# Mutating an antibody Fv against orotate phosphoribosyltransferase

Target, orotate phosphoribosyltransferase: MEQYKRDFIEFALSRNVLKFGEFTLKSGRKSPYFFNAGLFNTGADLARLGEFYAAAIQASAVDFDVVFGPAYKGIPIGTSVSVALFNRYGIDKPVCFNRKEVKDHGEGGNLIGSPLQGKILLVDDVITAGTAIRESMELISANQAELAAVLIALNRKERGKGELSAIQEVERDYQCQVLSIIDLDDLMQFIEQDPRYSSHLPEMRAYRAEFGV

Starting Fv, with each chain numbered sequentially: VH: DVQLQESGPSLVKPSQTLSLTCSVTGDFKSVDLLSWIRKFPGNRLEYMGFVTYDGIIFYNPSLKSRISITRDTSKNQYYLDLNSVTTEDTATYYCANELGYYWGQGTLVTVSA VL: DIVLTQSPATLSVTPGNSVSLSCRASQSVNSSLHWYQQKSHESPRLLIKYASTLESGIPSRFSGSGSGTDFTLSINSVETEDFGMYFCQQDYKEPSTFGGGTKLEIK

This is the structural model for those sequences.
Amino acid sequence: MEQYKRDFIEFALSRNVLKFGEFTLKSGRKSPYFFNAGLFNTGADLARLGEFYAAAIQASAVDFDVVFGPAYKGIPIGTSVSVALFNRYGIDKPVCFNRKEVKDHGEGGNLIGSPLQGKILLVDDVITAGTAIRESMELISANQAELAAVLIALNRKERGKGELSAIQEVERDYQCQVLSIIDLDDLMQFIEQDPRYSSHLPEMRAYRAEFGV
Amino acid sequence: DVQLQESGPSLVKPSQTLSLTCSVTGDFKSVDLLSWIRKFPGNRLEYMGFVTYDGIIFYNPSLKSRISITRDTSKNQYYLDLNSVTTEDTATYYCANELGYYWGQGTLVTVSA
Amino acid sequence: DIVLTQSPATLSVTPGNSVSLSCRASQSVNSSLHWYQQKSHESPRLLIKYASTLESGIPSRFSGSGSGTDFTLSINSVETEDFGMYFCQQDYKEPSTFGGGTKLEIK
């Protein structure tokens, strides 16, 4: 497992963004772990989060022109990623965001920042349903741009109602790549190697056996 | 700023359900995680559980069979139900956001025959 | 559950003097330890988060230190408004737990 992935897991644990235990997801599914990126809520948290996204971008070697962060959670993430790309790697990419509602159609329209052109890297915290991706794809197409990839913090690698995960459905439906800082396999490898968390391993293995993709 | 206010009965009989409401007010209601915490006589604090904005729930295992935490996003309200109470459930009940950046004023609930 | 032991249970101090309050965890909580003040008839107020980060609006005379199992809250030059109860909390491992408190009172 690459060092930035291990460092991200440690960071998420230290901020209570990642927890092991017994949790009930919105779907009613019982999960042995919890991930809530909303708990990254300080300037230092966002600065470090952006560095982990940037490290994942560099590791993937994805080719893109513009960082796009959909409202609302994608806006602080996209900003943090863009700053980290410049500060850590000298990479200065245009950044673009959207508005959820456009009341005054003056000079701004429904996009903020740089034009949405070329190959778009869409950044967000997670994918739980396809609605936000569908909306972003409509904007990308309307601006004659193309999606390079989607980048999220955690891919849970678990099926929805059917045989595929929400992420696999997005990849199939939009013929795109979804990248993540970490996934369930990375998390499993981390706890296998760390005595502090190894007591959770049986429940995590059972969960992956039942719901893993 | 976010303000939290607990409400509900101050007296509950043994074996009944204790039901409390936490009302969230303010310009932006950006509560990502809402917790219930109680303080017993003698200053012992117990973390009861939480619900996130996305609907993820945690219950303290000591209360798991008796506790329910729910929310109504249209009213910006969060609910605590504690079933089958005894006199040992007498405490001041608080709702709090996230790491306890903001706590409600607390409401004393006495369980007595 | 992780047990947090606070000592001393009561600390009497003359205003102007400095004090230190101890919180010891039964196992490592890394830096996921927080400090609260609670005065009579008030709600708890967060002072220090993540062992050493001072919460916005809290006077600089408050500071926190430690990691792992041993943590300290320090108050440099205690003022009359500082008297009350002080609690530590860990949220490293579920369920989150609190210490038994230290009462800071005027000597």

Every structure and outcome here comes from a model's prediction of the interface, and none was measured in a laboratory.

1. Heavy-chain Leu33→Trp + Asp54→Asn was predicted to be strongly deleterious relative to the starting Fv. Leu33, in CDR-H1, had grazed the target's Phe34 and Leu39, while Asp54, in CDR-H2, lay at the fringe of its Lys26 and Lys73. The mutant could not be placed reliably. Crowding by the indole or loss of an acid near two lysines could have been responsible.

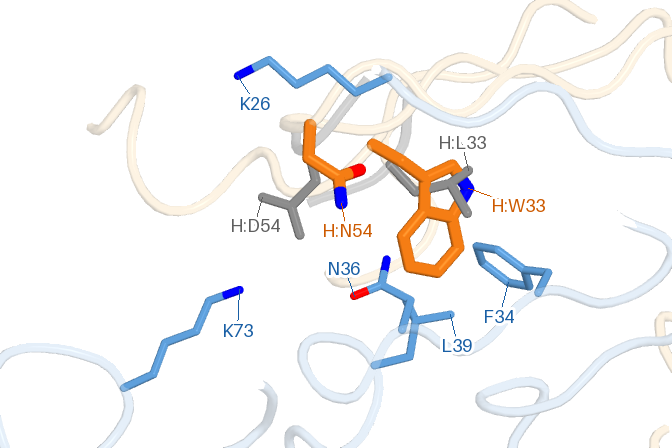
Heavy-chain Leu33→Trp + Asp54→Asn laid onto the earlier pose near target Phe34, Leu39 and Lys73, with old side chains gray, new ones orange and target residues blue. Here and below, any dashes link polar atoms that lie close in one sampled model; the discussion ignores those that don't recur across predictions.

2. With light-chain Asn30→Arg, predicted affinity decreased sharply. The CDR-L1 asparagine had only brushed the target's Arg196, and the mutant had no dependable binding mode. Bringing one arginine up to another may have caused repulsion.

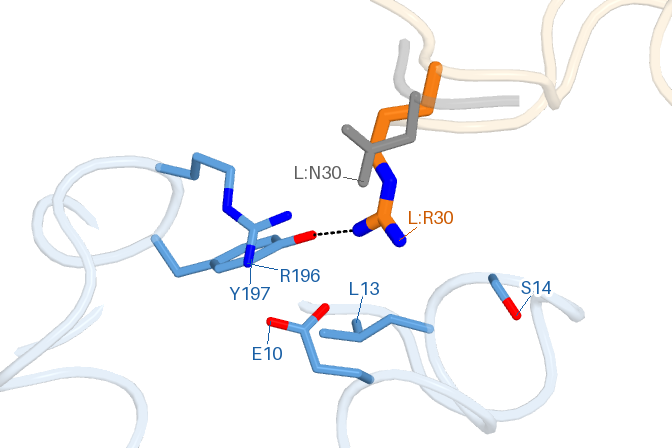
Light-chain Asn30→Arg near target Ser14, Arg196 and Tyr197.

3. Heavy-chain Asp54→Glu was predicted to be neutral. The longer side chain turned a marginal contact with the target's Lys73 into a salt bridge, but also brought its carboxylate close to the target's Asp125. Attraction and repulsion plausibly cancelled, and the starting Fv remained the working design.

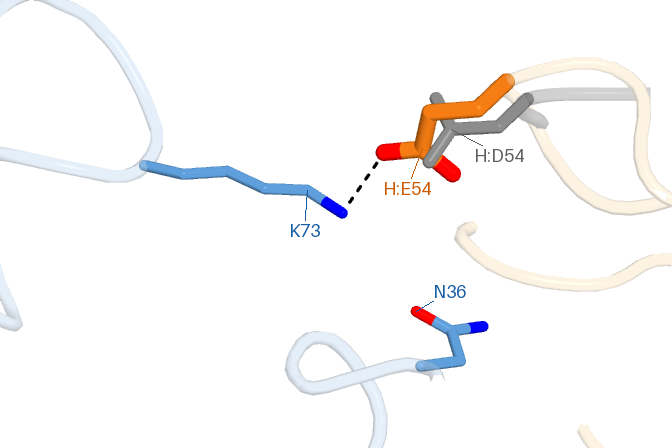
Heavy-chain Asp54→Glu with target Asn36 and Lys73.

4. Heavy-chain Asp54→Phe + Tyr101→Gly was expected to hurt badly. The mutations removed the acid near the target's lysines and a CDR-H3 ring that had skimmed its Asn41, leaving no credible pose. The glycine might also have loosened the loop, so the loss could not be assigned to either position.

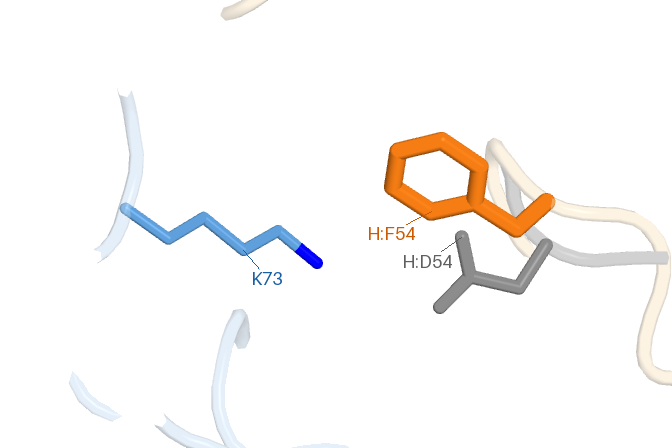
Heavy-chain Asp54→Phe near target Lys73, laid onto the earlier pose.

5. Heavy-chain Asp54→Arg, on its own, was predicted to be severely damaging. The arrangement of the complex again became uncertain. This mutation put a positive charge where the aspartate had faced the target's Lys26 and Lys73. Since glutamate had been tolerated, the simplest reading was that this spot favored an acid.

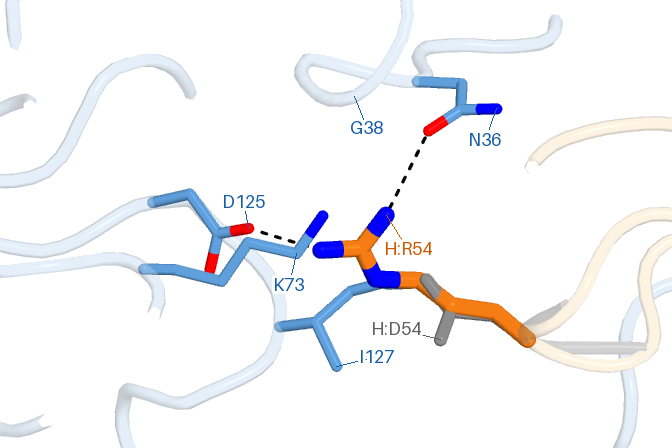
Heavy-chain Asp54→Arg near target Lys73, Asp125 and Ile127.

6. Heavy-chain Asp32→Glu was predicted to be beneficial. The CDR-H1 aspartate had rested against Gly38, in a target helix. Glutamate kept that contact and added a salt bridge to the target's Lys73, presumably because the extra methylene gave it the reach. Unlike Glu54, it picked up no clash of charges in doing so. This mutant became the working design.

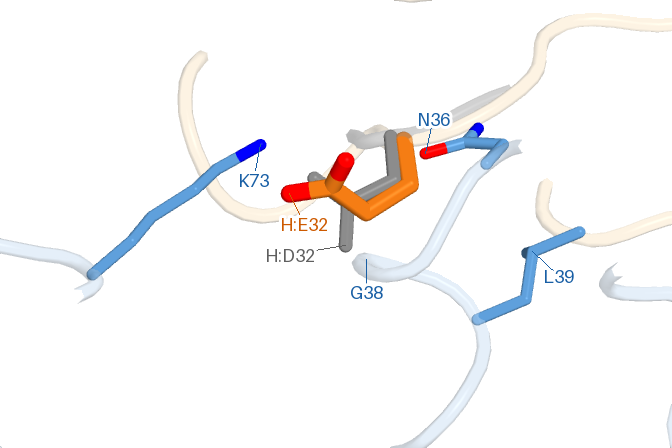
Heavy-chain Asp32→Glu with target Gly38 and Lys73.

7. The heavy-chain Glu32→Arg mutant was predicted to bind far more weakly. Glutamate had lain against the target's Gly38 and paired with its Lys73, whereas the arginine mutant found no convincing pose. Reversing the charge probably turned that attraction into repulsion, so Glu32 stayed.

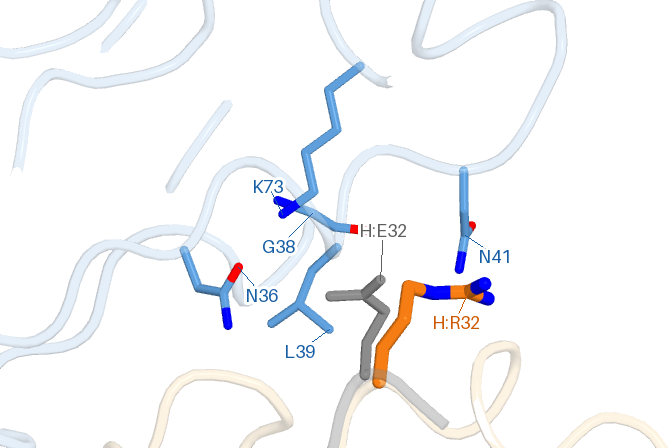
Heavy-chain Glu32→Arg near target Gly38, Leu39 and Lys73.

8. For heavy-chain Asp54→Ala + light-chain Asp91→Asn, predicted affinity fell steeply. Ala54 still grazed the target's Lys26 but no longer reached Lys73. In CDR-L3, Asn91 preserved the aspartate's hydrogen bond to the target's Asn16 and its backbone bond to Lys19, and some packing even appeared elsewhere. The contacts thus explained little. Removing two negative charges from a lysine-rich interface may have mattered, but their effects were not separated.

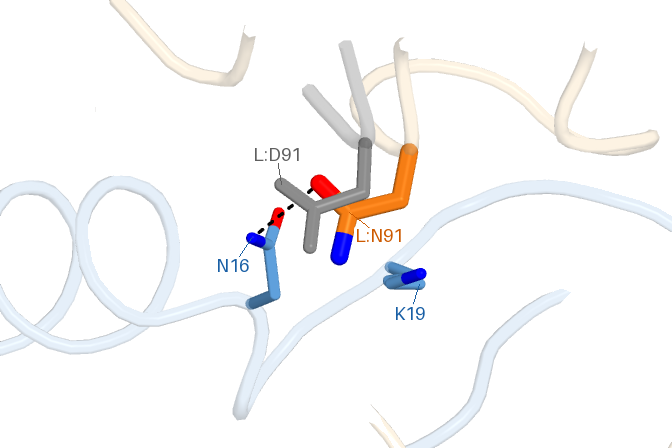
Light-chain Asp91→Asn with target Asn16 and Lys19.

9. Heavy-chain Gly55→Tyr + light-chain Asp91→Ser was predicted to be tolerated, with no net gain. Where the CDR-H2 glycine had made only glancing contacts, tyrosine lay against the target's Lys26 and bonded to it backbone to backbone. Heavy-chain Arg71 also no longer sat close to that lysine. Ser91 kept the hydrogen bond to the target's Asn16 but lost the backbone bond to Lys19. Gains and losses may have balanced, and neither mutation was kept.

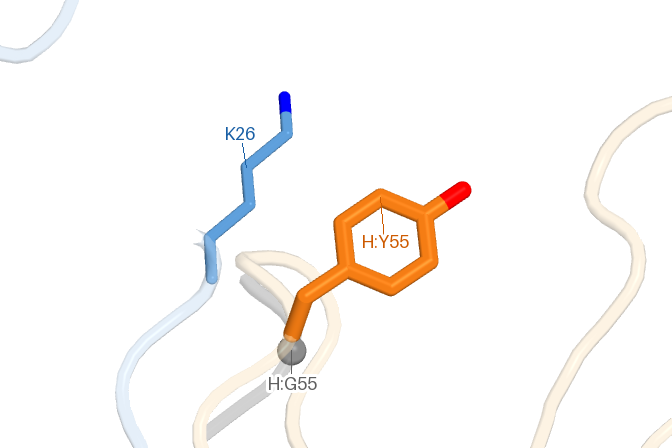
Heavy-chain Gly55→Tyr beside target Lys26.

10. Heavy-chain Ile56→Ser was predicted to be deleterious. The CDR-H2 isoleucine had packed against both Leu25 and Phe34 on the target's strands, and serine reached only Phe34. A small polar side chain was probably a poor cover for this hydrophobic patch.

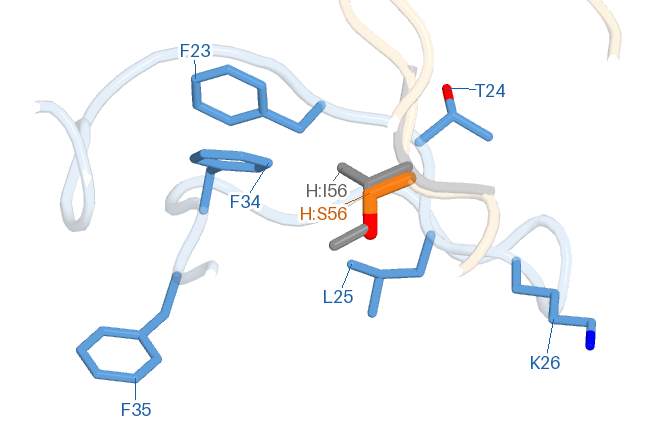
Heavy-chain Ile56→Ser with target Leu25 and Phe34.

11. Predicted affinity decreased with heavy-chain Phe58→Asp. Both residues touched the target's Phe23, so the difference probably lay in the quality of the contact. Two aromatic rings can bury a broad nonpolar surface, whereas a carboxylate pressed against a ring gives up water for little return.

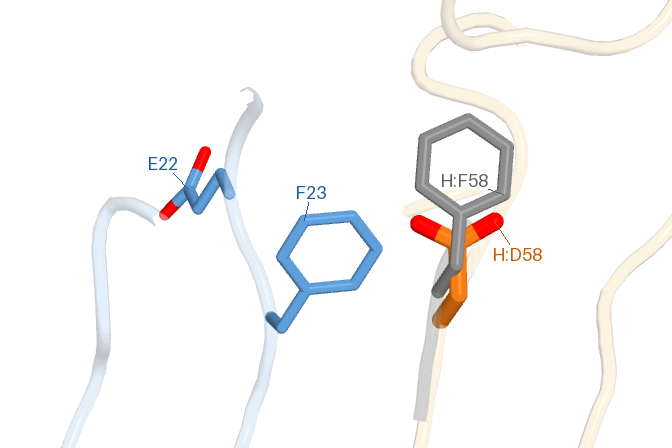
Heavy-chain Phe58→Asp with target Glu22 and Phe23.

12. Heavy-chain Ile56→Val + light-chain Glu94→Ile was predicted to be advantageous. Valine retained the packing against the target's Leu25 and Phe34. In CDR-L3, Ile94 gave up the glutamate's salt bridge to the target's Lys19 but nestled against Lys19, Gly21 and Phe23, and light-chain Tyr50 gained a hydrogen bond to the target's Arg15. The broader nonpolar contact was a plausible source of the gain, although neither mutation was tested alone. Both entered the working design.

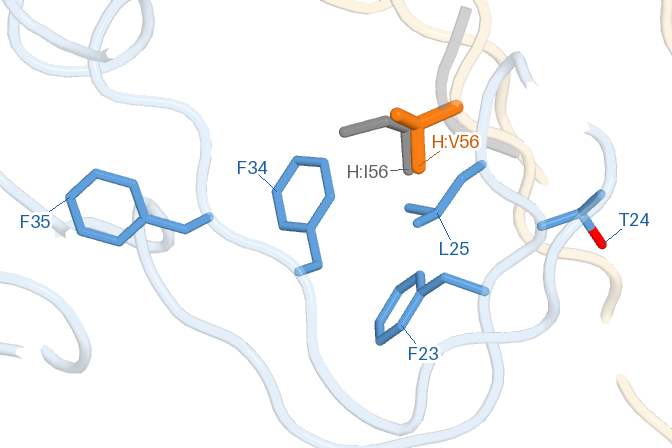
Heavy-chain Ile56→Val with target Phe23, Leu25 and Phe34.

13. Heavy-chain Val56→Thr + light-chain Ile94→Asn was predicted to be highly damaging. Threonine, though shaped much like valine, lost the target's Leu25 and held only Phe34, just as serine had. Asn94 merely brushed the target's Lys19 and Phe23. Both sites appeared to prefer nonpolar side chains, although their shares of the loss were unknown.

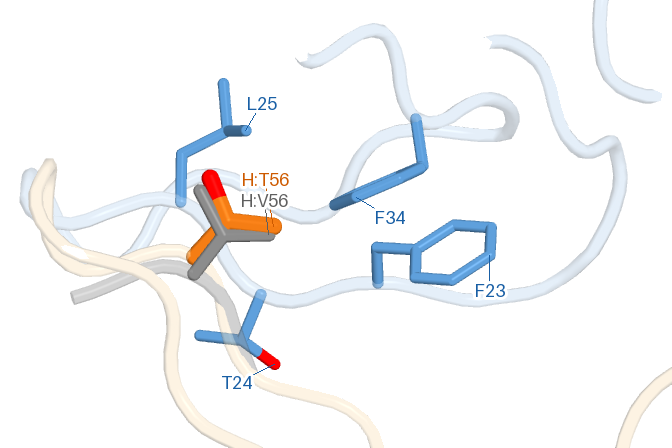
Heavy-chain Val56→Thr with target Leu25 and Phe34.

14. Light-chain Tyr50→Phe left predicted affinity essentially unchanged. Without its hydroxyl, this CDR-L2 residue lost hydrogen bonds to the target's Arg15 and Asn16, but the ring still lay against Arg15. Those bonds apparently added little, perhaps because water could replace them. The working design kept tyrosine.

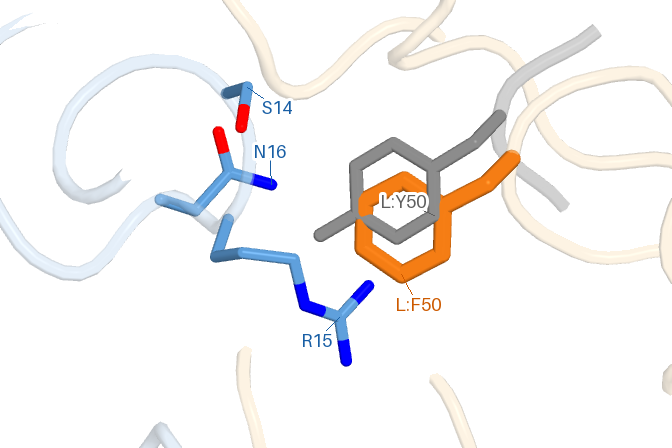
Light-chain Tyr50→Phe with target Ser14, Arg15 and Asn16.

15. Heavy-chain Leu99→Met was predicted to be neutral. The CDR-H3 leucine had leaned on the target's Asn16, while methionine made no consistent contact. Meanwhile, heavy-chain Glu98 gained a hydrogen bond to the target's Asn41, and the backbone of light-chain Tyr92 gained one to its Lys19. These may have offset the lost packing, and leucine was retained.

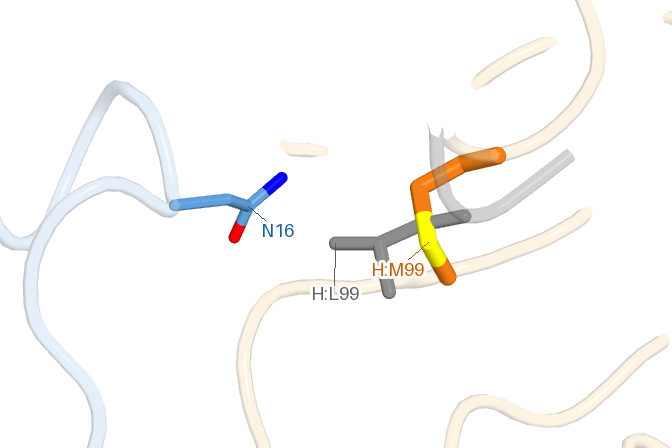
Heavy-chain Leu99→Met near target Asn16.

16. Light-chain Ser32→Gln was expected to help. The short CDR-L1 serine had scarcely reached Ser14, in a target helix. Glutamine packed against it and hydrogen-bonded to the target's Asn16, suggesting that a longer polar side chain bridged the gap better. Light-chain Tyr50 lost its own bond to Asn16, and light-chain Tyr92 exchanged a bond to the target's Tyr197 for a backbone bond to Lys19. Gln32 joined the working design.

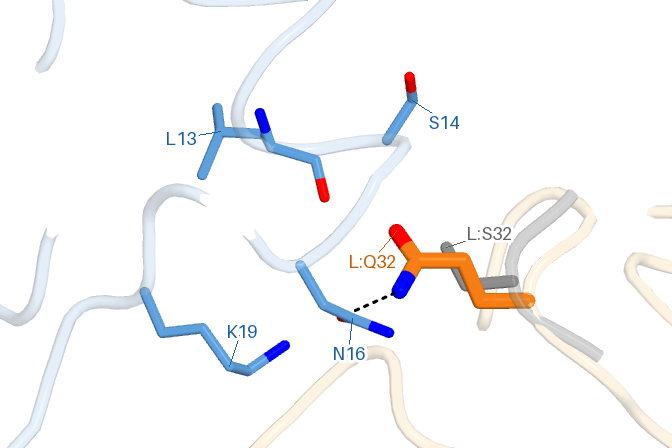
Light-chain Ser32→Gln with target Ser14, Asn16 and Lys19.

17. Light-chain Tyr92→Phe was predicted to be tolerated, without benefit. By then this CDR-L3 residue held the target's Lys19 through its backbone, and phenylalanine did the same. The hydroxyl, no longer bonded to the target's Tyr197, seemed dispensable. The working design was left as it stood.

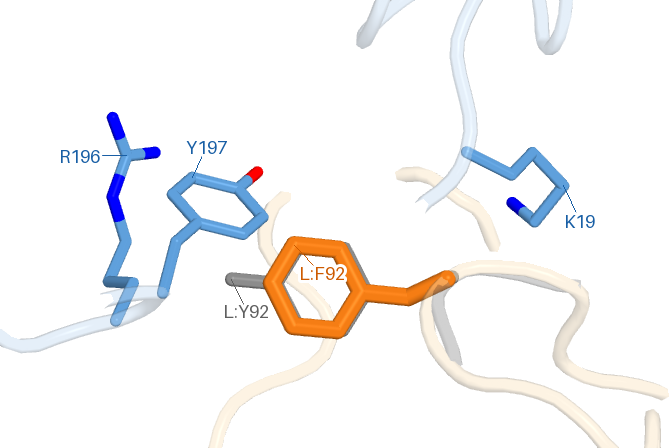
Light-chain Tyr92→Phe with target Lys19, Arg196 and Tyr197.

The best design was the mutant from step 16, carrying heavy-chain Asp32→Glu + Ile56→Val and light-chain Ser32→Gln + Glu94→Ile. Its interface was modelled with confidence, and it was predicted to bind far more tightly than the starting Fv.

Final Fv: VH: DVQLQESGPSLVKPSQTLSLTCSVTGDFKSVELLSWIRKFPGNRLEYMGFVTYDGVIFYNPSLKSRISITRDTSKNQYYLDLNSVTTEDTATYYCANELGYYWGQGTLVTVSA VL: DIVLTQSPATLSVTPGNSVSLSCRASQSVNSQLHWYQQKSHESPRLLIKYASTLESGIPSRFSGSGSGTDFTLSINSVETEDFGMYFCQQDYKIPSTFGGGTKLEIK

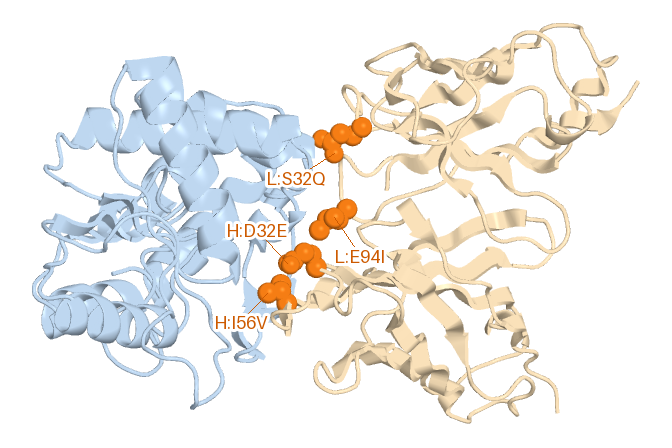
The final complex, with the target pale blue, the Fv pale orange and side chains that differ from the start as orange spheres.

Overall, the predictions favored acidic side chains facing the target's Lys73. Glutamate outperformed aspartate at heavy-chain 32, and either acid served at heavy-chain 54; in the final model, Glu32 and Asp54 both formed salt bridges to that lysine. Arginine was predicted to be very damaging at either position, and also at light-chain 30, near the target's Arg196.

Over the target's Phe23, Leu25 and Phe34, the predictions favored nonpolar cover: phenylalanine at heavy-chain 58, valine or isoleucine at heavy-chain 56 and, on the evidence of paired mutations only, isoleucine at light-chain 94. Mutants that exchanged these for polar or charged residues all lost predicted affinity. Heavy-chain Phe50 and Thr52 also packed on this patch, and the backbone of heavy-chain Ile57 bonded to the target's Thr24, but those positions were never varied.

Around the target's Ser14 and Asn16, the predictions favored the reach and hydrogen bonding of glutamine at light-chain 32. Light-chain Asp91 also bonded to Asn16, though its charge was never tested in isolation, and the hydroxyls of light-chain Tyr50 and Tyr92 appeared optional. The main things to avoid, by these predictions, were positive charge beside the target's basic residues and polar groups on its hydrophobic patch.